The target is a response regulator from the Rhizobium/Agrobacterium group.

Target sequence: MEKLRILLAEDEPLISIFFAELLVEMGYEVCAIEVTEDAAVEAATRLKPDLLIVDRHLKQGSGIVAVARILKEGPVSYIFMTGDRLVREEVPANAIILQKPFLDADVDQAIHAAMQAAGRPF

Starting nanobody, numbered sequentially along the chain: EVQLVESGGGLVQPGGSLRLSCAASDYIFSDYAVGWYRQAPGKGREFVAAIDPDGSTYYADSVKGRFTISRDNSKNTVYLQMNSLRAEDTAVYYCAAVPKNVWRVTYWGQGTQVTVSS

The predicted pose of the binder on its target:
């Protein structure tokens, strides 16, 4: 299997640059880095990534809404990142969440969990 | 818990140079990814440059070739050397840091004013 293709939606460049570097070091491909809800949806439609890693808050819009919009076009694995206390009602019950603070090892574990959950048809 | 203190701002003529410093209180600052942002009056905060613990550097297109970010881990300090300054570089410059290996919220300094004017 070739490298897992990840779309990263994160609007803080300091975080997005070095988080993408971490993902590449772990052996994944970062196929897009987007900073807005609309850009994330457009990129996911065009690039058809294997996995979305999405901050809850984006420069213009919401990562939660972005994932919901992308899922209307077909199934995809996803992970939410957040520094805020997350209200579970805002996300699917089984969503994988990286709650800050988290470790590099937590990222790899979250990716494996999200990919294992994703193979089911609707 | 991490305090970041920027210094080195001031008034400079177009074409001039300034060196900004970001000093940290945390003795493990060498494990942080560190960046500079700037905010002009009435504008949103804009990324300028970043450096990781391994020394890899990143620049916004608007400053590439004119600004250089560097770090001196023995002094817990990151520098931004700004050359060929222009009026559009006028802004409050903020240092920001994220500890690598433990992904926490971004730490921010209080900012230092850079004014490029005749």

All structures and changes in binding described here are computed, not measured.

When Y32D is introduced into the nanobody's CDR1, the predicted complex is tighter, and this mutant becomes the current lead. Neither side chain makes a lasting contact with the target, so any effect is probably indirect. Elsewhere, binder Y37 gains contact with target E12, and the backbone hydrogen bond to target F102 passes from binder W103 to N101.

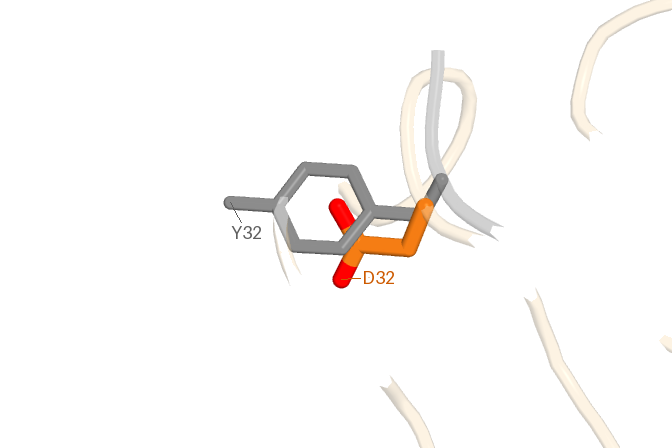
Y32D, with no target residue near enough to draw; in the close-ups, old side chains are gray, new ones orange and target residues blue. Only one of the repeated predictions is pictured each time, with dashes for its possible hydrogen bonds; the text goes by what most predictions agree on, which may be fewer bonds.

The sequence containing S56T and Y58R, both in CDR2, is predicted to bind more loosely, and the current lead stays. Binder Y58 lies against target I17, F18 and E21 and hydrogen-bonds to E21. Arginine keeps I17 and forms a salt bridge with E21 but loses F18, suggesting that an exposed charge pair does not repay the lost aromatic packing. Position 56 only grazes the target in either form.

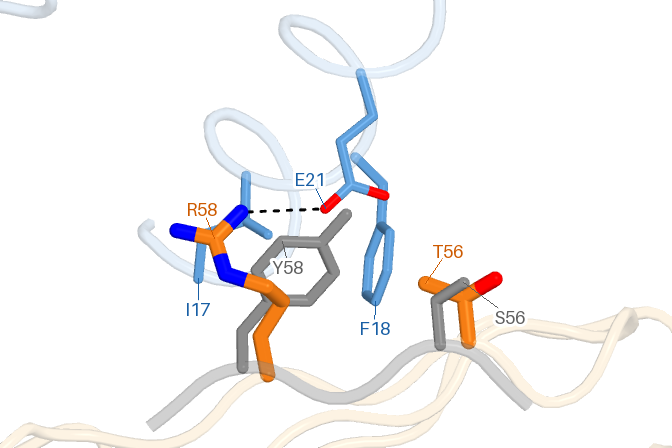
S56T and Y58R with target I17, F18 and E21.

The combined Y58R and A96V change seems to hurt predicted binding badly and is dropped. No reliable complex is modelled, so the new contacts are unknown. The replacements remove the tyrosine that covers target I17 and F18 and enlarge a CDR3 alanine at the edge of target L14; either could contribute.

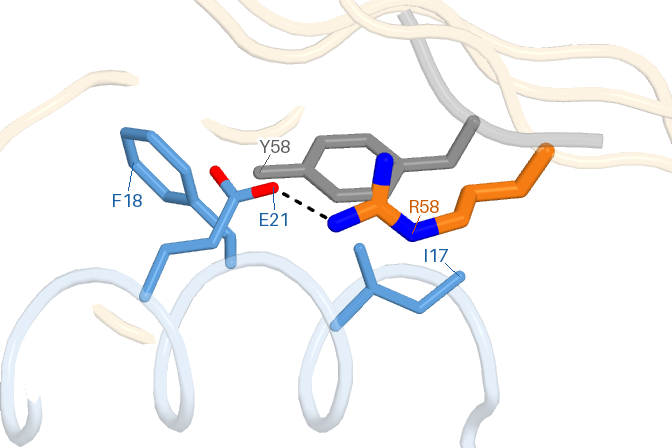
Y58R with target I17, F18 and E21.

When Y58H and R104I are introduced, the modelled complex is tighter, and both are carried forward. Histidine preserves the packing on target I17 and F18 and the hydrogen bond to E21. In CDR3, R104 only brushes target I15 and G83, whereas isoleucine rests against target K100, and binder V105 now reaches I15. Exchanging a positive charge for a hydrocarbon beside that lysine plausibly helps, although neither replacement is tested alone.

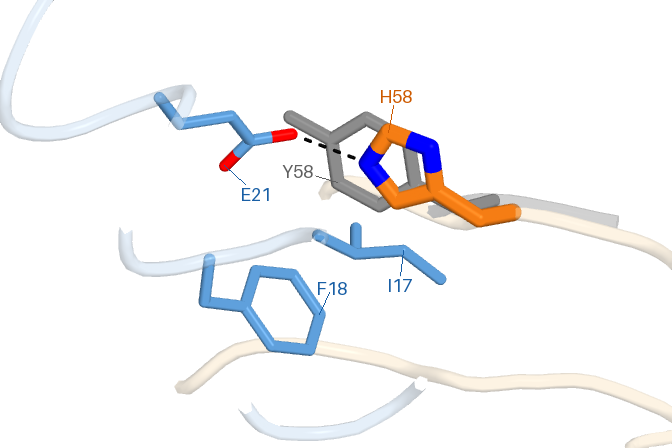
Y58H with target I17, F18 and E21.

The sequence containing D52F and V102E is expected to bind about as tightly as the current lead, which is retained. Binder D52 in CDR2 touches target F18 but holds a negative charge near target E21. Phenylalanine removes that charge and adds contact with I17. However, binder D54 now sits near target E21 and E25, and binder A50 and H58 lose F18, so gains and losses may cancel. Position 102 stays peripheral.

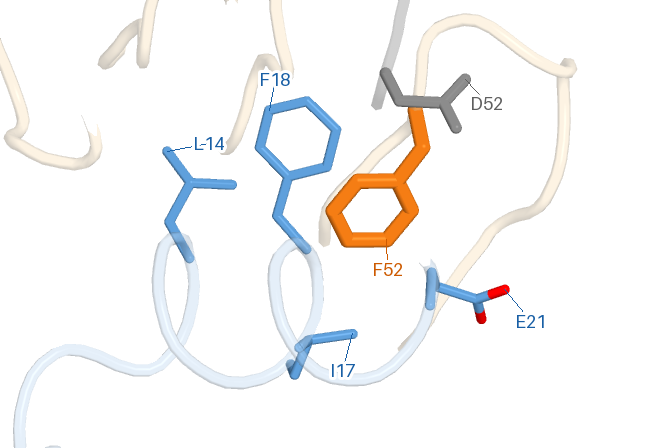
D52F with target L14, I17, F18 and E21.

The G35V and D52Y change seems to hurt greatly, yielding no dependable predicted complex, and is discarded. Binder G35 in CDR1 lies just within reach of target L14. Because an aromatic ring at position 52 is tolerated in the preceding mutant, crowding by the new valine is the likelier cause, though this remains an inference.

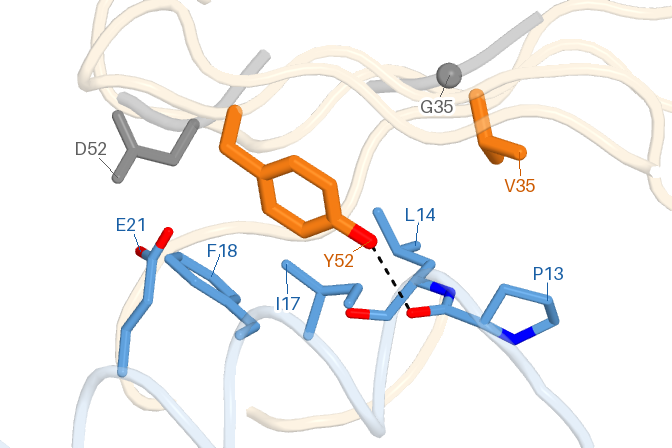
G35V and D52Y with target P13, L14, I17, F18 and E21.

When V98Q and I104P are introduced into CDR3, the predicted complex is much weaker, and the current lead stands. Glutamine still contacts target L14 but brings a polar amide to a hydrophobic surface. Proline keeps target K100 and adds I15, yet binder W103 loses K100 and replaces N101 as the backbone partner of target F102. Both the polarity and a reshaped loop may be costly.

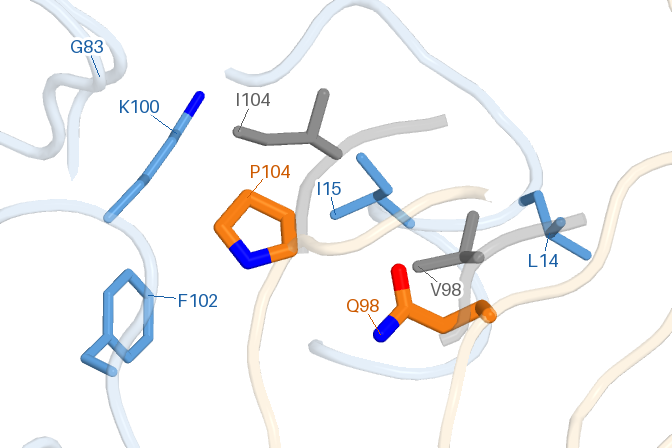
V98Q and I104P with target L14, I15, G83, K100 and F102.

The sequence containing G35N and N101K is predicted to bind far more loosely and is not kept. In the current lead, binder N101 pairs its backbone with target F102 and rests on L103, while G35 adjoins target L14. The mutant has no trustworthy modelled arrangement, so crowding at position 35 cannot be separated from disruption of CDR3.

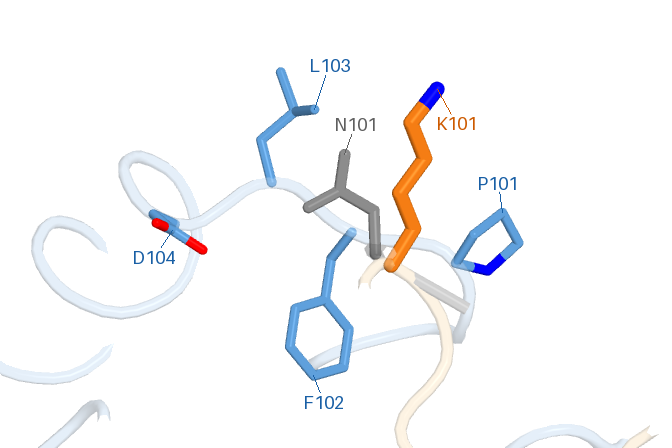
N101K laid onto the earlier design's pose, with target P101, F102, L103 and D104.

The A97L change in CDR3 seems to hurt predicted binding and is set aside. Leucine, like alanine, makes only marginal contact with target L14. Binder V105 loses its packing on target L14 and I15, and binder D54 approaches the like charge of target E25. The extra bulk apparently disturbs its neighbours without adding to the interface.

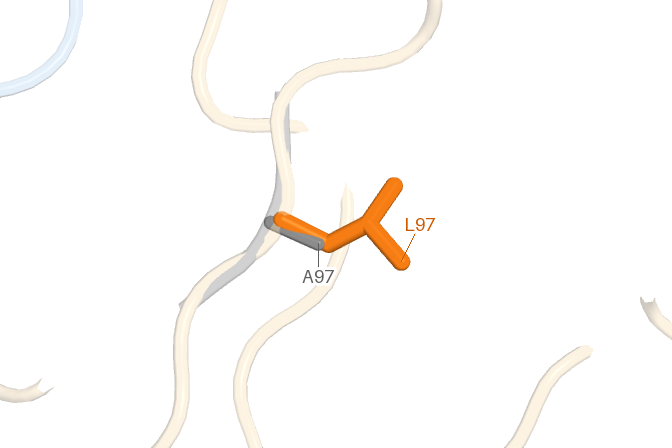
A97L, with no target residue near enough to draw.

When I51M and V98I are introduced, the computed complex is much weaker, and neither is retained. Position 51 in CDR2 only skims target F18 before and after. I98 keeps target L14 and reaches I15, while binder V105 loses I15. This modest exchange does not explain so large a drop.

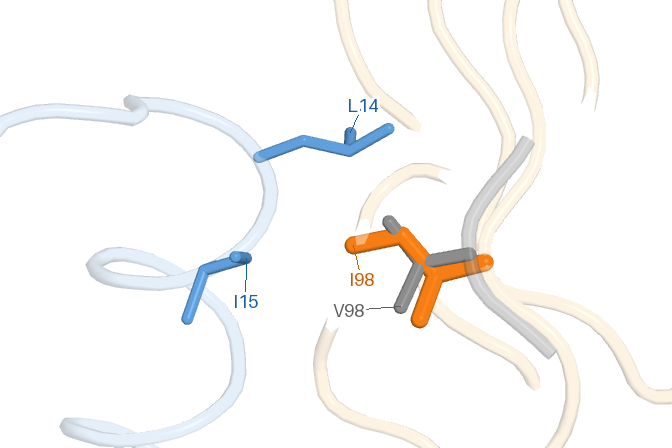
V98I with target L14 and I15.

The sequence containing N101S and V105I is predicted to bind more loosely, leaving the current lead in place. Serine preserves the backbone hydrogen bond to target F102 but loses the packing on L103. I105 keeps target E12 and L14 but loses I15, and binder Y37 leaves target P13. Reduced hydrophobic contact is a plausible cause.

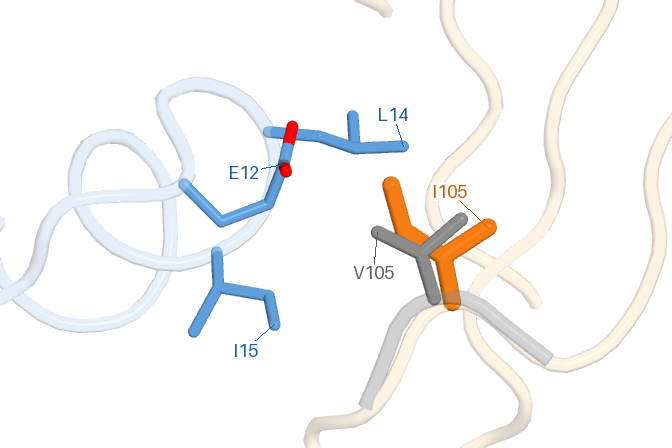
V105I with target E12, L14 and I15.

The I51Y and V98P change seems to hurt severely in the prediction and is rejected. No credible complex emerges. Proline removes the valine that sits on target L14 and restricts the CDR3 backbone, while tyrosine adds bulk at a position with little target contact. Their separate effects are unknown.

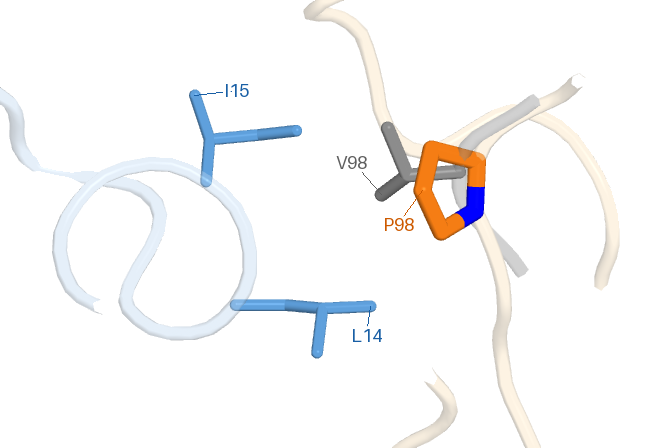
V98P with target L14 and I15.

When H58R is introduced alone, the predicted complex is weaker, and histidine stays. Arginine retains target I17 but loses both the packing on F18 and the hydrogen bond to E21, with no salt bridge in return. As in the earlier arginine mutants, a positive charge near E21 brings no evident benefit; a ring appears to suit this site better.

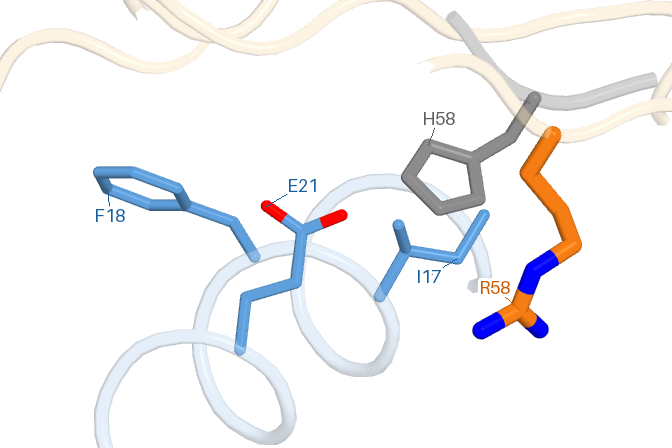
H58R with target I17, F18 and E21.

The sequence containing D52L and D54S is predicted to bind more tightly and becomes the current lead. Leucine extends the contact at position 52 from target F18 to I17 and E21. Serine hydrogen-bonds to E21, where D54 has no stable contact. Binder P53, V98 and K100 take up packing on F18 as A50 and H58 release it. The pair probably works by clearing negative charge from around E21 while covering the adjacent hydrophobic surface.

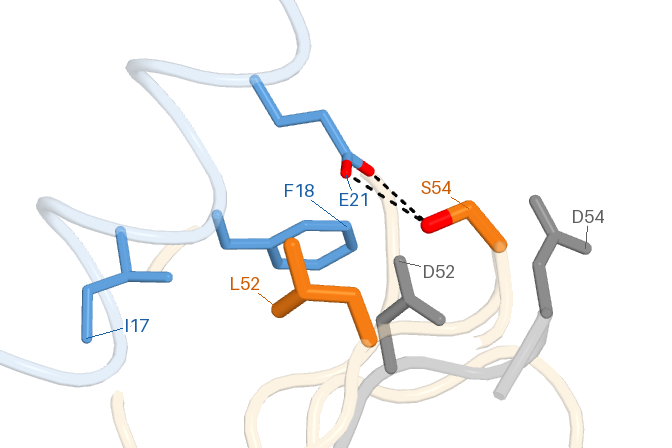
D52L and D54S with target I17, F18 and E21.

The G35W and A96V change seems to hurt predicted binding sharply and is not adopted. Both original residues are small and border target L14, and the mutant gives no reliable complex. Crowding is a reasonable inference, consistent with the other position 35 mutants, although A96V also appears in an earlier mutant without a reliable complex.

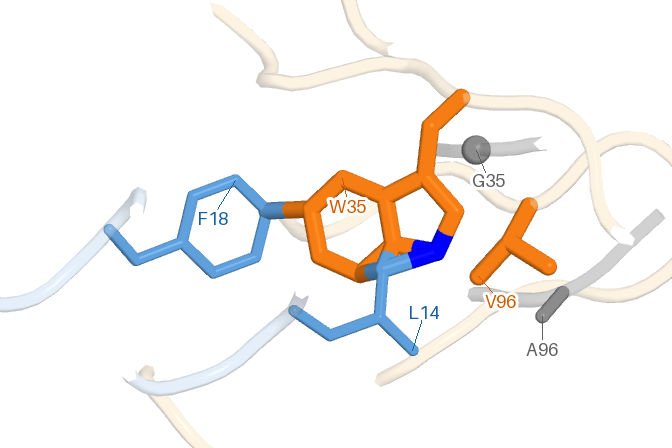
G35W and A96V with target L14 and F18.

When A50P is introduced into CDR2, the modelled binding is essentially no different, and the current lead is kept. Proline turns a slight contact with target I17 into firmer packing, binder F47 reaches target L14, and binder S56 hydrogen-bonds to target E21. Binder Y37 loses its hydrogen bond to the L14 backbone, which may offset these gains.

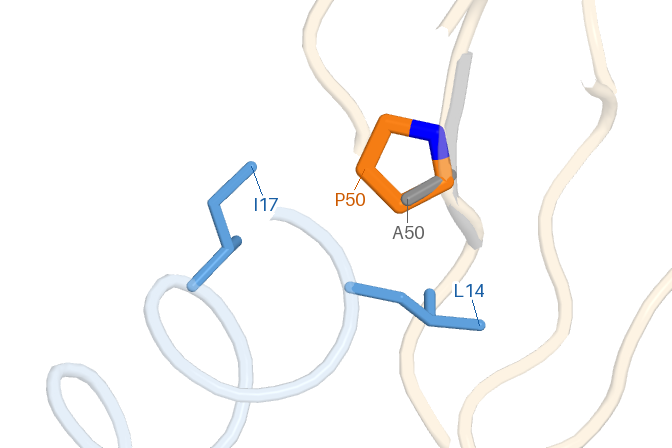
A50P with target L14 and I17.

The sequence containing P99K and V102T, both in CDR3, is predicted to bind with about unchanged tightness and is not carried forward. Lysine gives up proline's faint contact with target F18, and threonine, like valine, only brushes target K100 and P101. Binder K100 loses F18 and its salt bridge with target D104, and binder I104 leaves target K100, suggesting that these contacts are not essential.

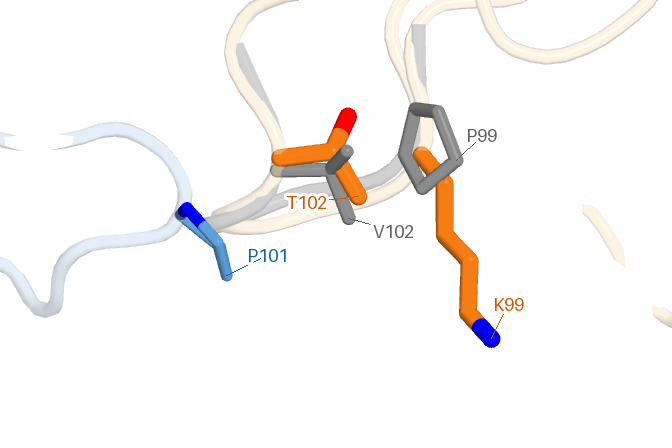
P99K and V102T with target P101.

The H58Y and V98Y change seems to hurt predicted binding heavily, so the current lead remains. Position 58 contacts target I17 with either ring. Y98 adds target I15 to the L14 and F18 contacts of valine, but binder N101 loses target F102 and L103, and binder K100 loses its salt bridge. Since earlier leads accommodate Y58, the likelier explanation is that the large residue at 98 displaces CDR3.

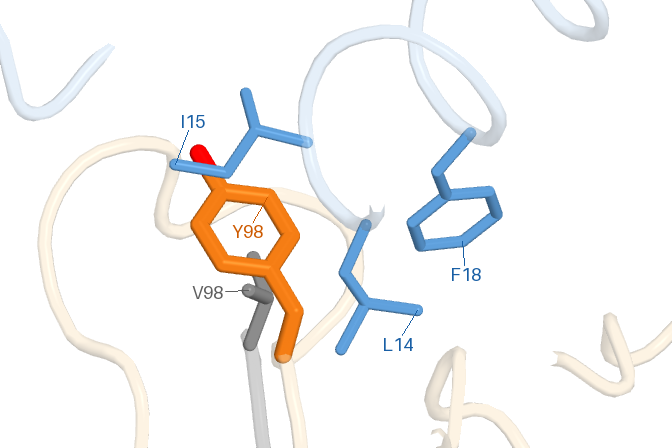
V98Y with target L14, I15 and F18.

When V34A and A96Y are introduced, the predicted complex is about as tight as before, and the current lead is unchanged. Position 34 in CDR1 remains marginal to target L14. Y96 packs against target E12 and L14 and hydrogen-bonds to E12, while binder Y37 loses its E12 contacts and its bond to the L14 backbone. One tyrosine appears to substitute for the other, so position 96 can accept bulk in this context.

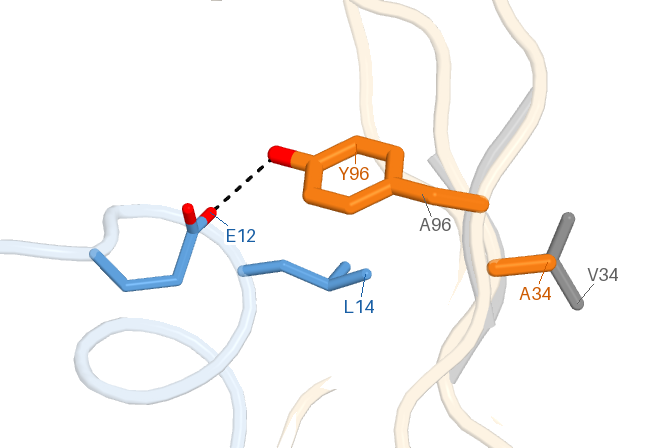
V34A and A96Y with target E12 and L14.

The best design overall carries Y32D, D52L, D54S, Y58H and R104I. It has a confidently modelled interface and is predicted to bind far better than the starting nanobody.

Final sequence: EVQLVESGGGLVQPGGSLRLSCAASDYIFSDDAVGWYRQAPGKGREFVAAILPSGSTHYADSVKGRFTISRDNSKNTVYLQMNSLRAEDTAVYYCAAVPKNVWIVTYWGQGTQVTVSS

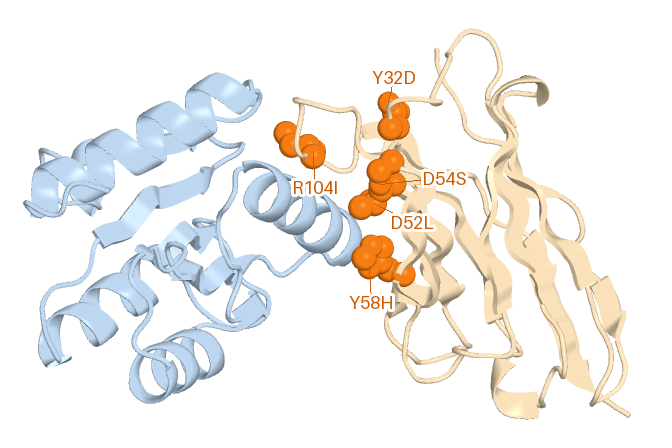
The final complex, with the target pale blue, the binder pale orange and side chains that differ from the start as orange spheres.

The predictions favor a binder that covers the target's hydrophobic helical surface at P13, L14, I17 and F18 and engages its K100–D104 segment. On the binder, A33 and V98 lie on L14 and F18, framework F47 covers P13 and I17, and framework Y37 hydrogen-bonds to E12 and the L14 backbone. Around target I17 and E21, the favored combination is leucine at 52, a small neutral hydrogen-bond donor at 54 and a ring such as histidine at 58. In CDR3, W103 provides a large aromatic surface against target F18, F19, L22 and F102, N101 pairs with the F102 backbone, and aliphatic I104 and V105 meet target K100 and I15, respectively. Aspartate is preferred to tyrosine at binder position 32, without a direct contact to explain it.

The predictions disfavor acidic residues near target E21, arginine at binder position 58 and leucine at 97. They also argue for keeping G35 and V98: every mutant altering either fares much worse, although each carries a second replacement. Added contacts seem to offer little when they displace existing ones.